# Shaping a minibinder against a fungal BTB domain-containing protein

Our starting design is a 64-residue minibinder that lays its β-strands and a helix against a largely helical patch of the target, a BTB domain-containing protein from Sclerotiniaceae. All structures and outcomes here are computed predictions, and real binding may differ.

Target sequence: MSLSDSFNLGKSLGHELVTIVVGKEKRKFAVHKQLICESVAYFRGAFSAGGFKESQECSMNMPEDEPGVFEYFMHWLYRGTVPEAKALEDFDQLLGVYIFAEKLCVNDLANKAIDAIQAITKSGKFHQVPDCKVHADNIWKNTSPTSPLRKWCIHELVYNSWDIEASLEKKKKKAFLLDMAELITLWELFKDHRDLYVSFFAQVQKHSADDLPDCPFQEENWDDCYFHRHSEGEVCHLKTAEIRKKDEDSEDEVEG

Starting design: MFRVKSAREDGYAFAFIYRRKGDDWQLIGMPPKEDEEEAAEIAAELNNLDEDELEELREELRKL

Structure prediction before any mutation:
């Protein structure tokens, strides 16, 4: 939740609404002005007094953004969560949510979006893994060089490209062998994004037959905040959730 | 010191470029055949290869 847990959400809304018009479809979203402005500096700037058209008309156009992504933003704004992915198709939307969150400089939304991405295999689609080769160009064009999403993407690309069989002589755990179309796609990414090329091979060089790459969709392989961005002193939402679960377990023990 | 391995399918050919690091071989590039010269130059830049090392890599690529 982007607001402090100590705030009463009902009191944080105020009585004014603004309209956000999203996408080429011009889909309209009504949202409480106080909530969006207190939660996101980007909108606070847009709706502030000071001569901007948006502040005078209580509306804002976002024609280059996707309404589906904005639905996730609205859910996060009011509920403090990102919905769990239920299918592989949700991956594209979650990537869009991450990119939107980074554009708005909202770490909490970005971190929760990547948590949802990492949880995709929990939806019962265990053997299905998204293929980042088709998304990497969009990621690089729309994120900063230090973005955790780029870091996550590099790990997925390396994992997906790794030839496990060539690393394991007689026993197979998992074999990945890129077909020619995939190799061509990956090479075009390297030509378009030199830093992607560097990061990919730097990551490949960390692995060996005795130290295979880990799957970025299996959260148990990674520290909780490995793919997160946090400011100094920021408390991660996963730590808050852990504390709440710990309190619930203690109450159950007392009652039993 | 470099080694190059090729992979071929459906009229496409890719080269996998390895550089010797101690007792290990590290993958530093995997261009398609038609882009080997560009890939060699990119690999040289990213791995800080001098002109002698770059020419050594080019010679290995020509052996394919």
């Amino acid at each position: 939740m982007s607001l402090s847990d100590s705030f009463n959400l009902g009191k944080s809304l105020g009585h004014e609404l603004v309209t956000i018009v999203v996408g080429k479809e011009k889909r309209k979203f009504a949202v409480h002005k106080q909530l969006i402005c207190e939660s996101v500096a980007y909108f606070r700037g847009a709706f502030s007094a000071g001569g901007f058209k948006e502040s005078q008309e209580c509306s804002m156009n976002m024609p280059e953004d996707e309404p589906g992504v904005f639905e996730y933003f609205m859910h996060w704004l009011y509920r403090g969560t990102v919905p769990e992915a239920k299918a592989l198709e949700d991956f594209d939307q979650l990537l869009g949510v991450y990119i939107f969150a980074e554009k708005l400089c909202v770490n909490d939304l970005a971190n929760k979006a990547i948590d949802a991405i990492q949880a995709i295999t929990k939806s019962g689609k265990f053997h299905q893994v998204p293929d980042c080769k088709v998304h990497a160009d969009n990621i690089w064009k729309n994120t900063s060089p230090t973005s955790p999403l780029r870091k996550w993407c590099i790990h997925e690309l390396v994992y997906n490209s790794w030839d496990i069989e060539a690393s394991l002589e007689k026993k197979k755990k998992k074999a990945f062998l890129l077909d020619m179309a995939e190799l061509i796609t990956l090479w075009e990414l390297f030509k378009d994004h030199r830093d992607l090329y560097v990061s990919f091979f730097a990551q490949v060089q960390k692995h060996s037959a005795d130290d295979l790459p880990d799957c970025p969709f299996q959260e148990e392989n990674w520290d909780d905040c490995y793919f997160h961005r946090h400011s100094e002193g920021e408390v991660c939402h996963l730590k808050t959730a852990e504390i709440r679960k710990k309190d619930e377990d203690s109450e159950d023990e007392v009652e039993g | 010191m470099f080694r190059v391995k090729s992979a071929r399918e459906d009229g496409y050919a890719f080269a996998f470029i390895y550089r010797r690091k101690g007792d290990d071989w590290q993958l530093i590039g995997m261009p398609p055949k038609e882009d080997e010269e560009e890939a060699a130059e990119i690999a040289a830049e990213l791995n800080n290869l001098d002109e002698d090392e770059l020419e050594e890599l080019r010679e290995e690529l020509r052996k394919l």

Residues numbered up to 64 are the binder's, and higher numbers are the target's. From the second strand, F14 rests on M180, L183, I184 and W187. From the third, M30 reaches a hydrophobic cluster around F190 and F201, while the first helix sets I42 against R194 and Y197. Each variant is made from, and compared with, the working design, our best so far.

## 1. I28Y

We begin on the third strand, where I28 just grazes target Y197, F201 and Q205. Tyrosine here is predicted to destabilize the complex. The model cannot place this variant reliably, but the larger ring may be hard to accommodate.

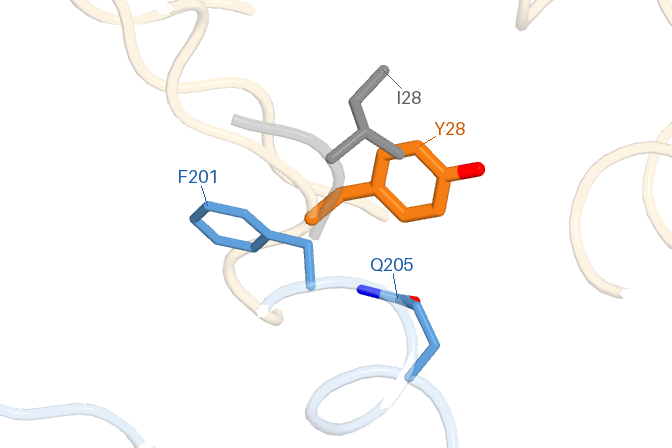
I28Y near target F201 and Q205, with the old side chain gray, the new one orange and target residues blue. In every panel, a dashed line is a polar contact in that particular model; only those that persist from model to model count as bonds in the text.

## 2. F14N

F14 lies against M180, L183, I184 and W187. With asparagine, the modelled interface deteriorates. No dependable pose emerges, though a small polar amide is probably a poor cover for so greasy a surface.

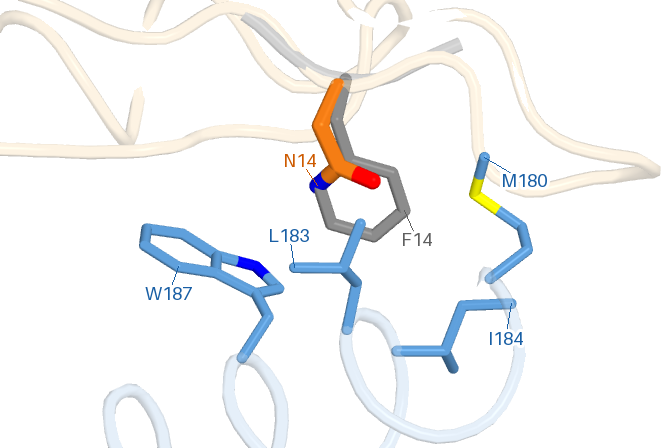
F14N laid onto the earlier design's pose, with target M180, L183, I184 and W187.

## 3. L27M

On the third strand, L27 leans on target F201. Methionine leaves predicted stability about level. It touches F176 as well as F201 and makes a backbone hydrogen bond to Q205, while D35 stops packing against W187. Either hydrophobic side chain seems to serve, and leucine stays.

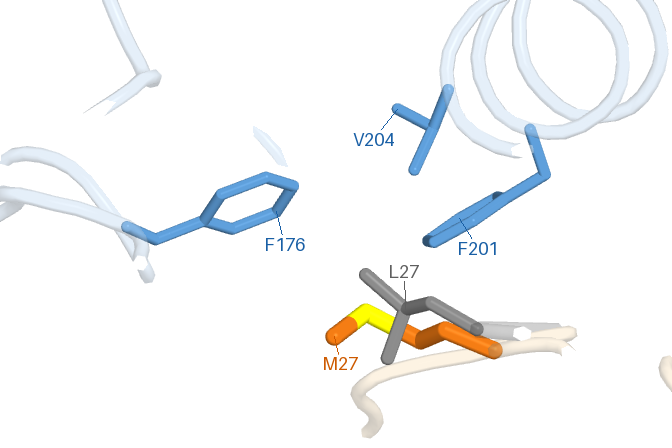
L27M with target F176, F201 and V204.

## 4. L27K+I28V

This variant changes both L27, on F201, and its lightly engaged neighbour I28. The pair is predicted to destabilize the complex, and its placement is uncertain. A charge among hydrophobic residues could be costly, but we cannot separate that from shortening I28.

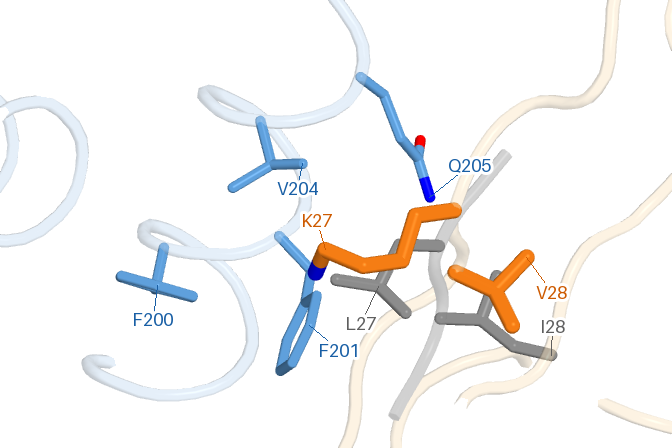
L27K+I28V laid onto the earlier design's pose, with target F200, F201, V204 and Q205.

## 5. I42A

I42 meets R194 and Y197 from the first helix. Trimming it to alanine makes little difference to the prediction. Its bulk may be dispensable, although the unreliable pose leaves that in doubt. We keep isoleucine.

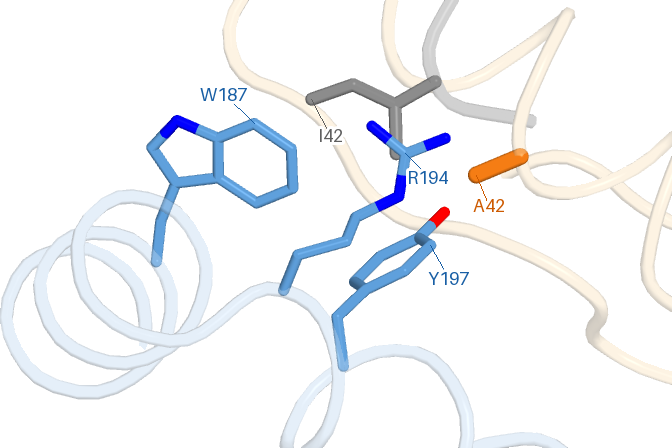
I42A with target W187, R194 and Y197.

## 6. A43E

Next door, A43 has no consistent contact with the target. The modelled interface deteriorates when it becomes glutamate. There is no trustworthy pose, and the earlier contacts do not explain the loss.

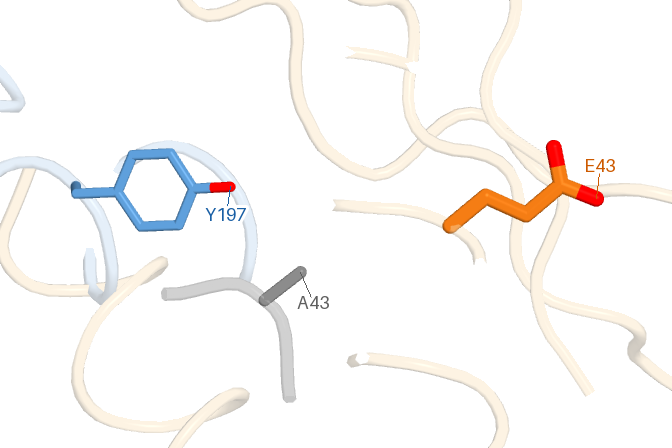
A43E laid onto the earlier design's pose, with target Y197.

## 7. E9Q

E9, on the first strand, rests against M180. Swapping in glutamine leaves the modelled interface about as good as before. Q9 still touches M180, and I28 settles against Q205. The charge appears unimportant, and the edit is not adopted.

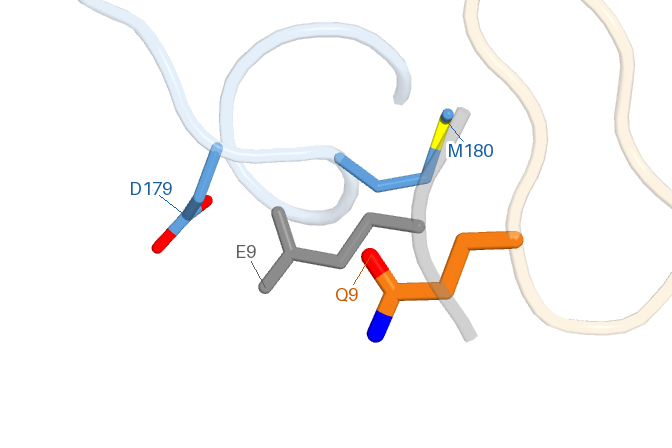
E9Q with target D179 and M180.

## 8. M30E

M30 nestles among L183, L186, F190, F200 and F201. Glutamate is predicted to destabilize the complex. Its pose is unresolved, but burying a carboxylate here would likely mean shedding water with no compensating partner.

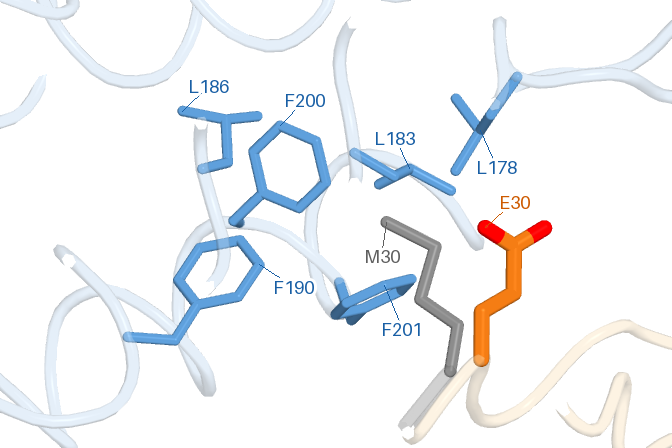
M30E with target L178, L183, L186, F190, F200 and F201.

## 9. Q26E

Q26 lies against target Q205 from the third strand. Predicted stability holds steady with glutamate. The similar shape may suffice, though the model is unsure how this variant sits. Glutamine remains.

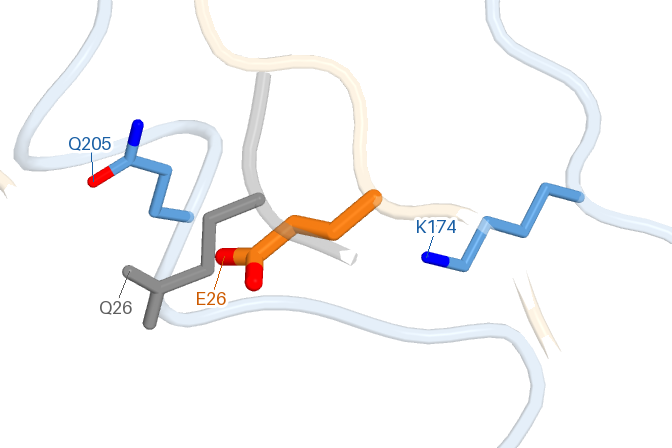
Q26E with target K174 and Q205.

## 10. Y12H

On the second strand, Y12 touches I184. The modelled interface neither improves nor deteriorates appreciably with histidine. A smaller ring may do the same job, but the pose is too uncertain to tell, and tyrosine stays.

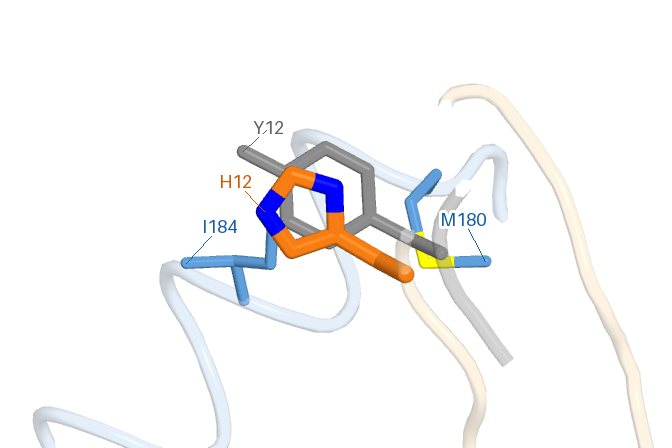
Y12H with target M180 and I184.

## 11. D35E

The loop residue D35 both packs against W187 and hydrogen-bonds to it. Lengthening it to glutamate has little predicted effect. Without a firm pose, we cannot say whether the bond survives. Our working design is still the starting one.

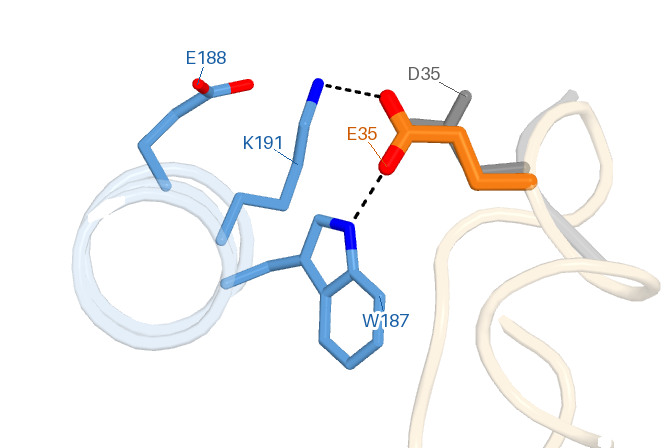
D35E with target W187, E188 and K191.

## 12. P31A+K33E

P31 sits on W187 from the third strand, while K33, in the following loop, makes no lasting target contact. Together, the edits are predicted to stabilize the complex greatly. A31 still meets W187, E33 stays clear of the target, and M30 gains a backbone hydrogen bond to Y197. Removing proline may let the strand adjust, but the charge reversal could also matter. Both edits enter the working design.

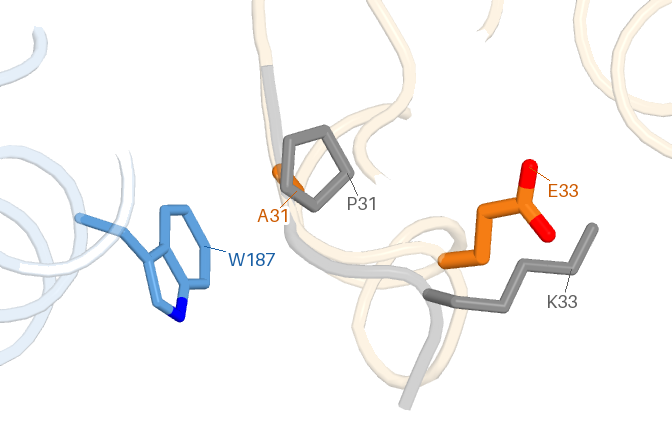
P31A+K33E with target W187.

## 13. Y18P

Y18, on the second strand, only brushes A175. With proline, the modelled interface deteriorates sharply, and no reliable pose is found. So faint a contact hardly explains this. More likely, proline disrupts the binder's sheet, since it lacks a backbone hydrogen-bond donor.

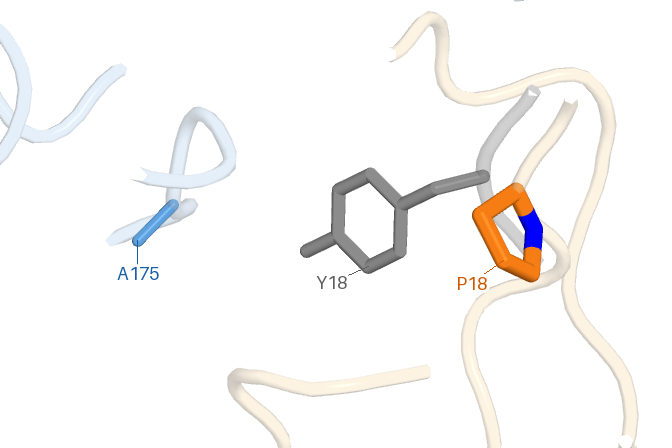
Y18P with target A175.

## 14. E36D

E36, at the start of the first helix, has no regular partner on the target. The modelled interface improves with aspartate. D36 also stays away from the target, and D35 loses its hydrogen bond to W187, so the contacts do not explain the gain. Aspartate may suit the beginning of the helix better. We carry it forward.

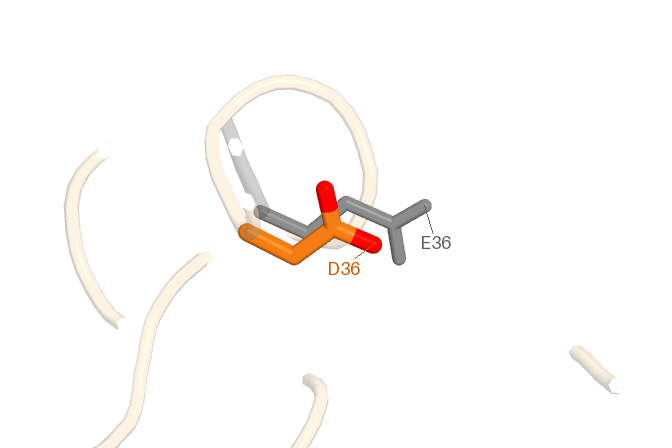
E36D, with no target residue close enough to be drawn.

## 15. Q26V+A31S

In the working design, Q26 packs against Q205 and hydrogen-bonds to its backbone, while A31 touches W187. This pair of edits is predicted to destabilize the complex. V26 and S31 keep the packing, but the hydrogen bond is gone. That loss, or a hydroxyl beside the tryptophan, could be responsible.

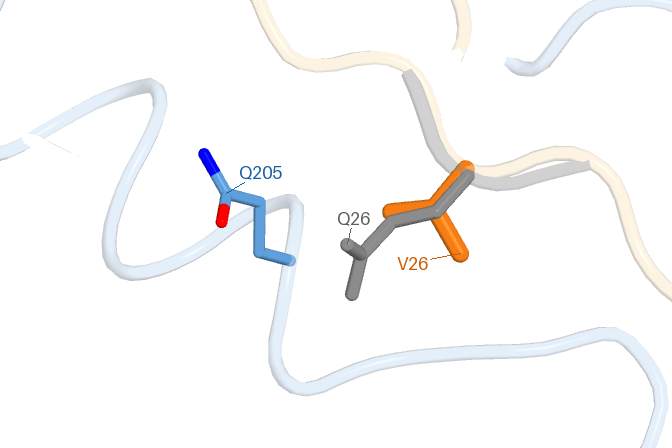
Q26V with target Q205.

## 16. E38F

From the first helix, E38 makes only glancing contact with W187 and R194. Phenylalanine is predicted to stabilize the complex by a large margin. F38 lies against W187, R194 and Y197, and I42 now reaches V198, although M30 loses touch with L186. The ring probably fills space between the target's aromatic residues and arginine that glutamate left poorly covered. It joins the working design.

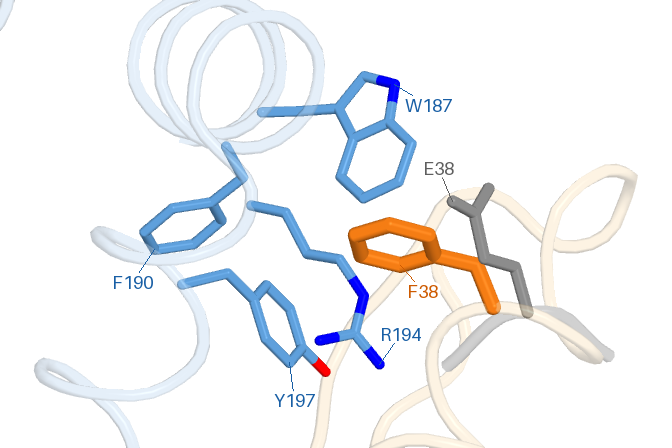
E38F with target W187, F190, R194 and Y197.

## 17. Y12H

We return to Y12, which now touches both M180 and I184. Histidine again leaves predicted stability essentially unchanged. This time we can see that it keeps the same partners, suggesting that either ring is adequate. We retain tyrosine.

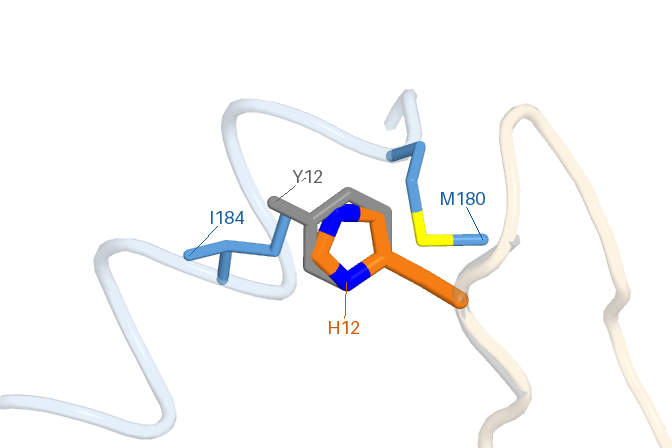
Y12H with target M180 and I184.

## 18. E45D

E45, on the first helix, forms a salt bridge with R194. Shortening it to aspartate leaves the modelled interface on a par with the working design. D45 has no persistent target contact, so the bridge seems to add little, perhaps because water competes for both charges. Glutamate stays.

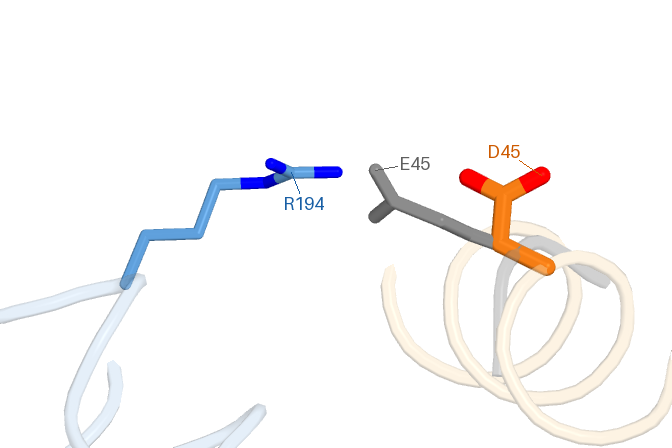
E45D with target R194.

## What this target wants

The best design carries P31A+K33E+E36D+E38F. Its interface is modelled with confidence, and its complex is predicted to be far more stable than the starting one.

Final design: MFRVKSAREDGYAFAFIYRRKGDDWQLIGMAPEEDDEFAAEIAAELNNLDEDELEELREELRKL

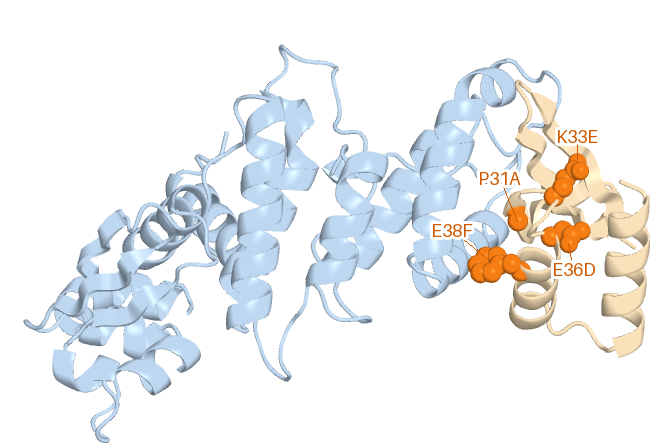
The final complex, with the target pale blue, the binder pale orange and side chains that differ from the start as orange spheres.

The predictions favor hydrophobic cover of the target's helical patch. That means aromatic F14 over M180, L183, I184 and W187, nonpolar M30 against F190 and F201, and aromatic F38 against W187, R194 and Y197. Leucine or methionine suits position 27 beside F176 and F201. Away from the target, they favor aspartate at 36, and E33 together with A31, which rests on W187.

They are more forgiving at binder positions 9 and 12, and neither the D35 hydrogen bond nor the E45 salt bridge appears essential. Q26 may be worth keeping for its bond to the Q205 backbone, though that evidence comes from a paired edit.

The predictions argue against a small polar residue at 14, glutamate at 30 or 43, tyrosine at 28, proline in the strand at 18, and the pairs L27K+I28V and Q26V+A31S. Above all, they favor an intact sheet and nonpolar side chains facing the target's aromatic residues.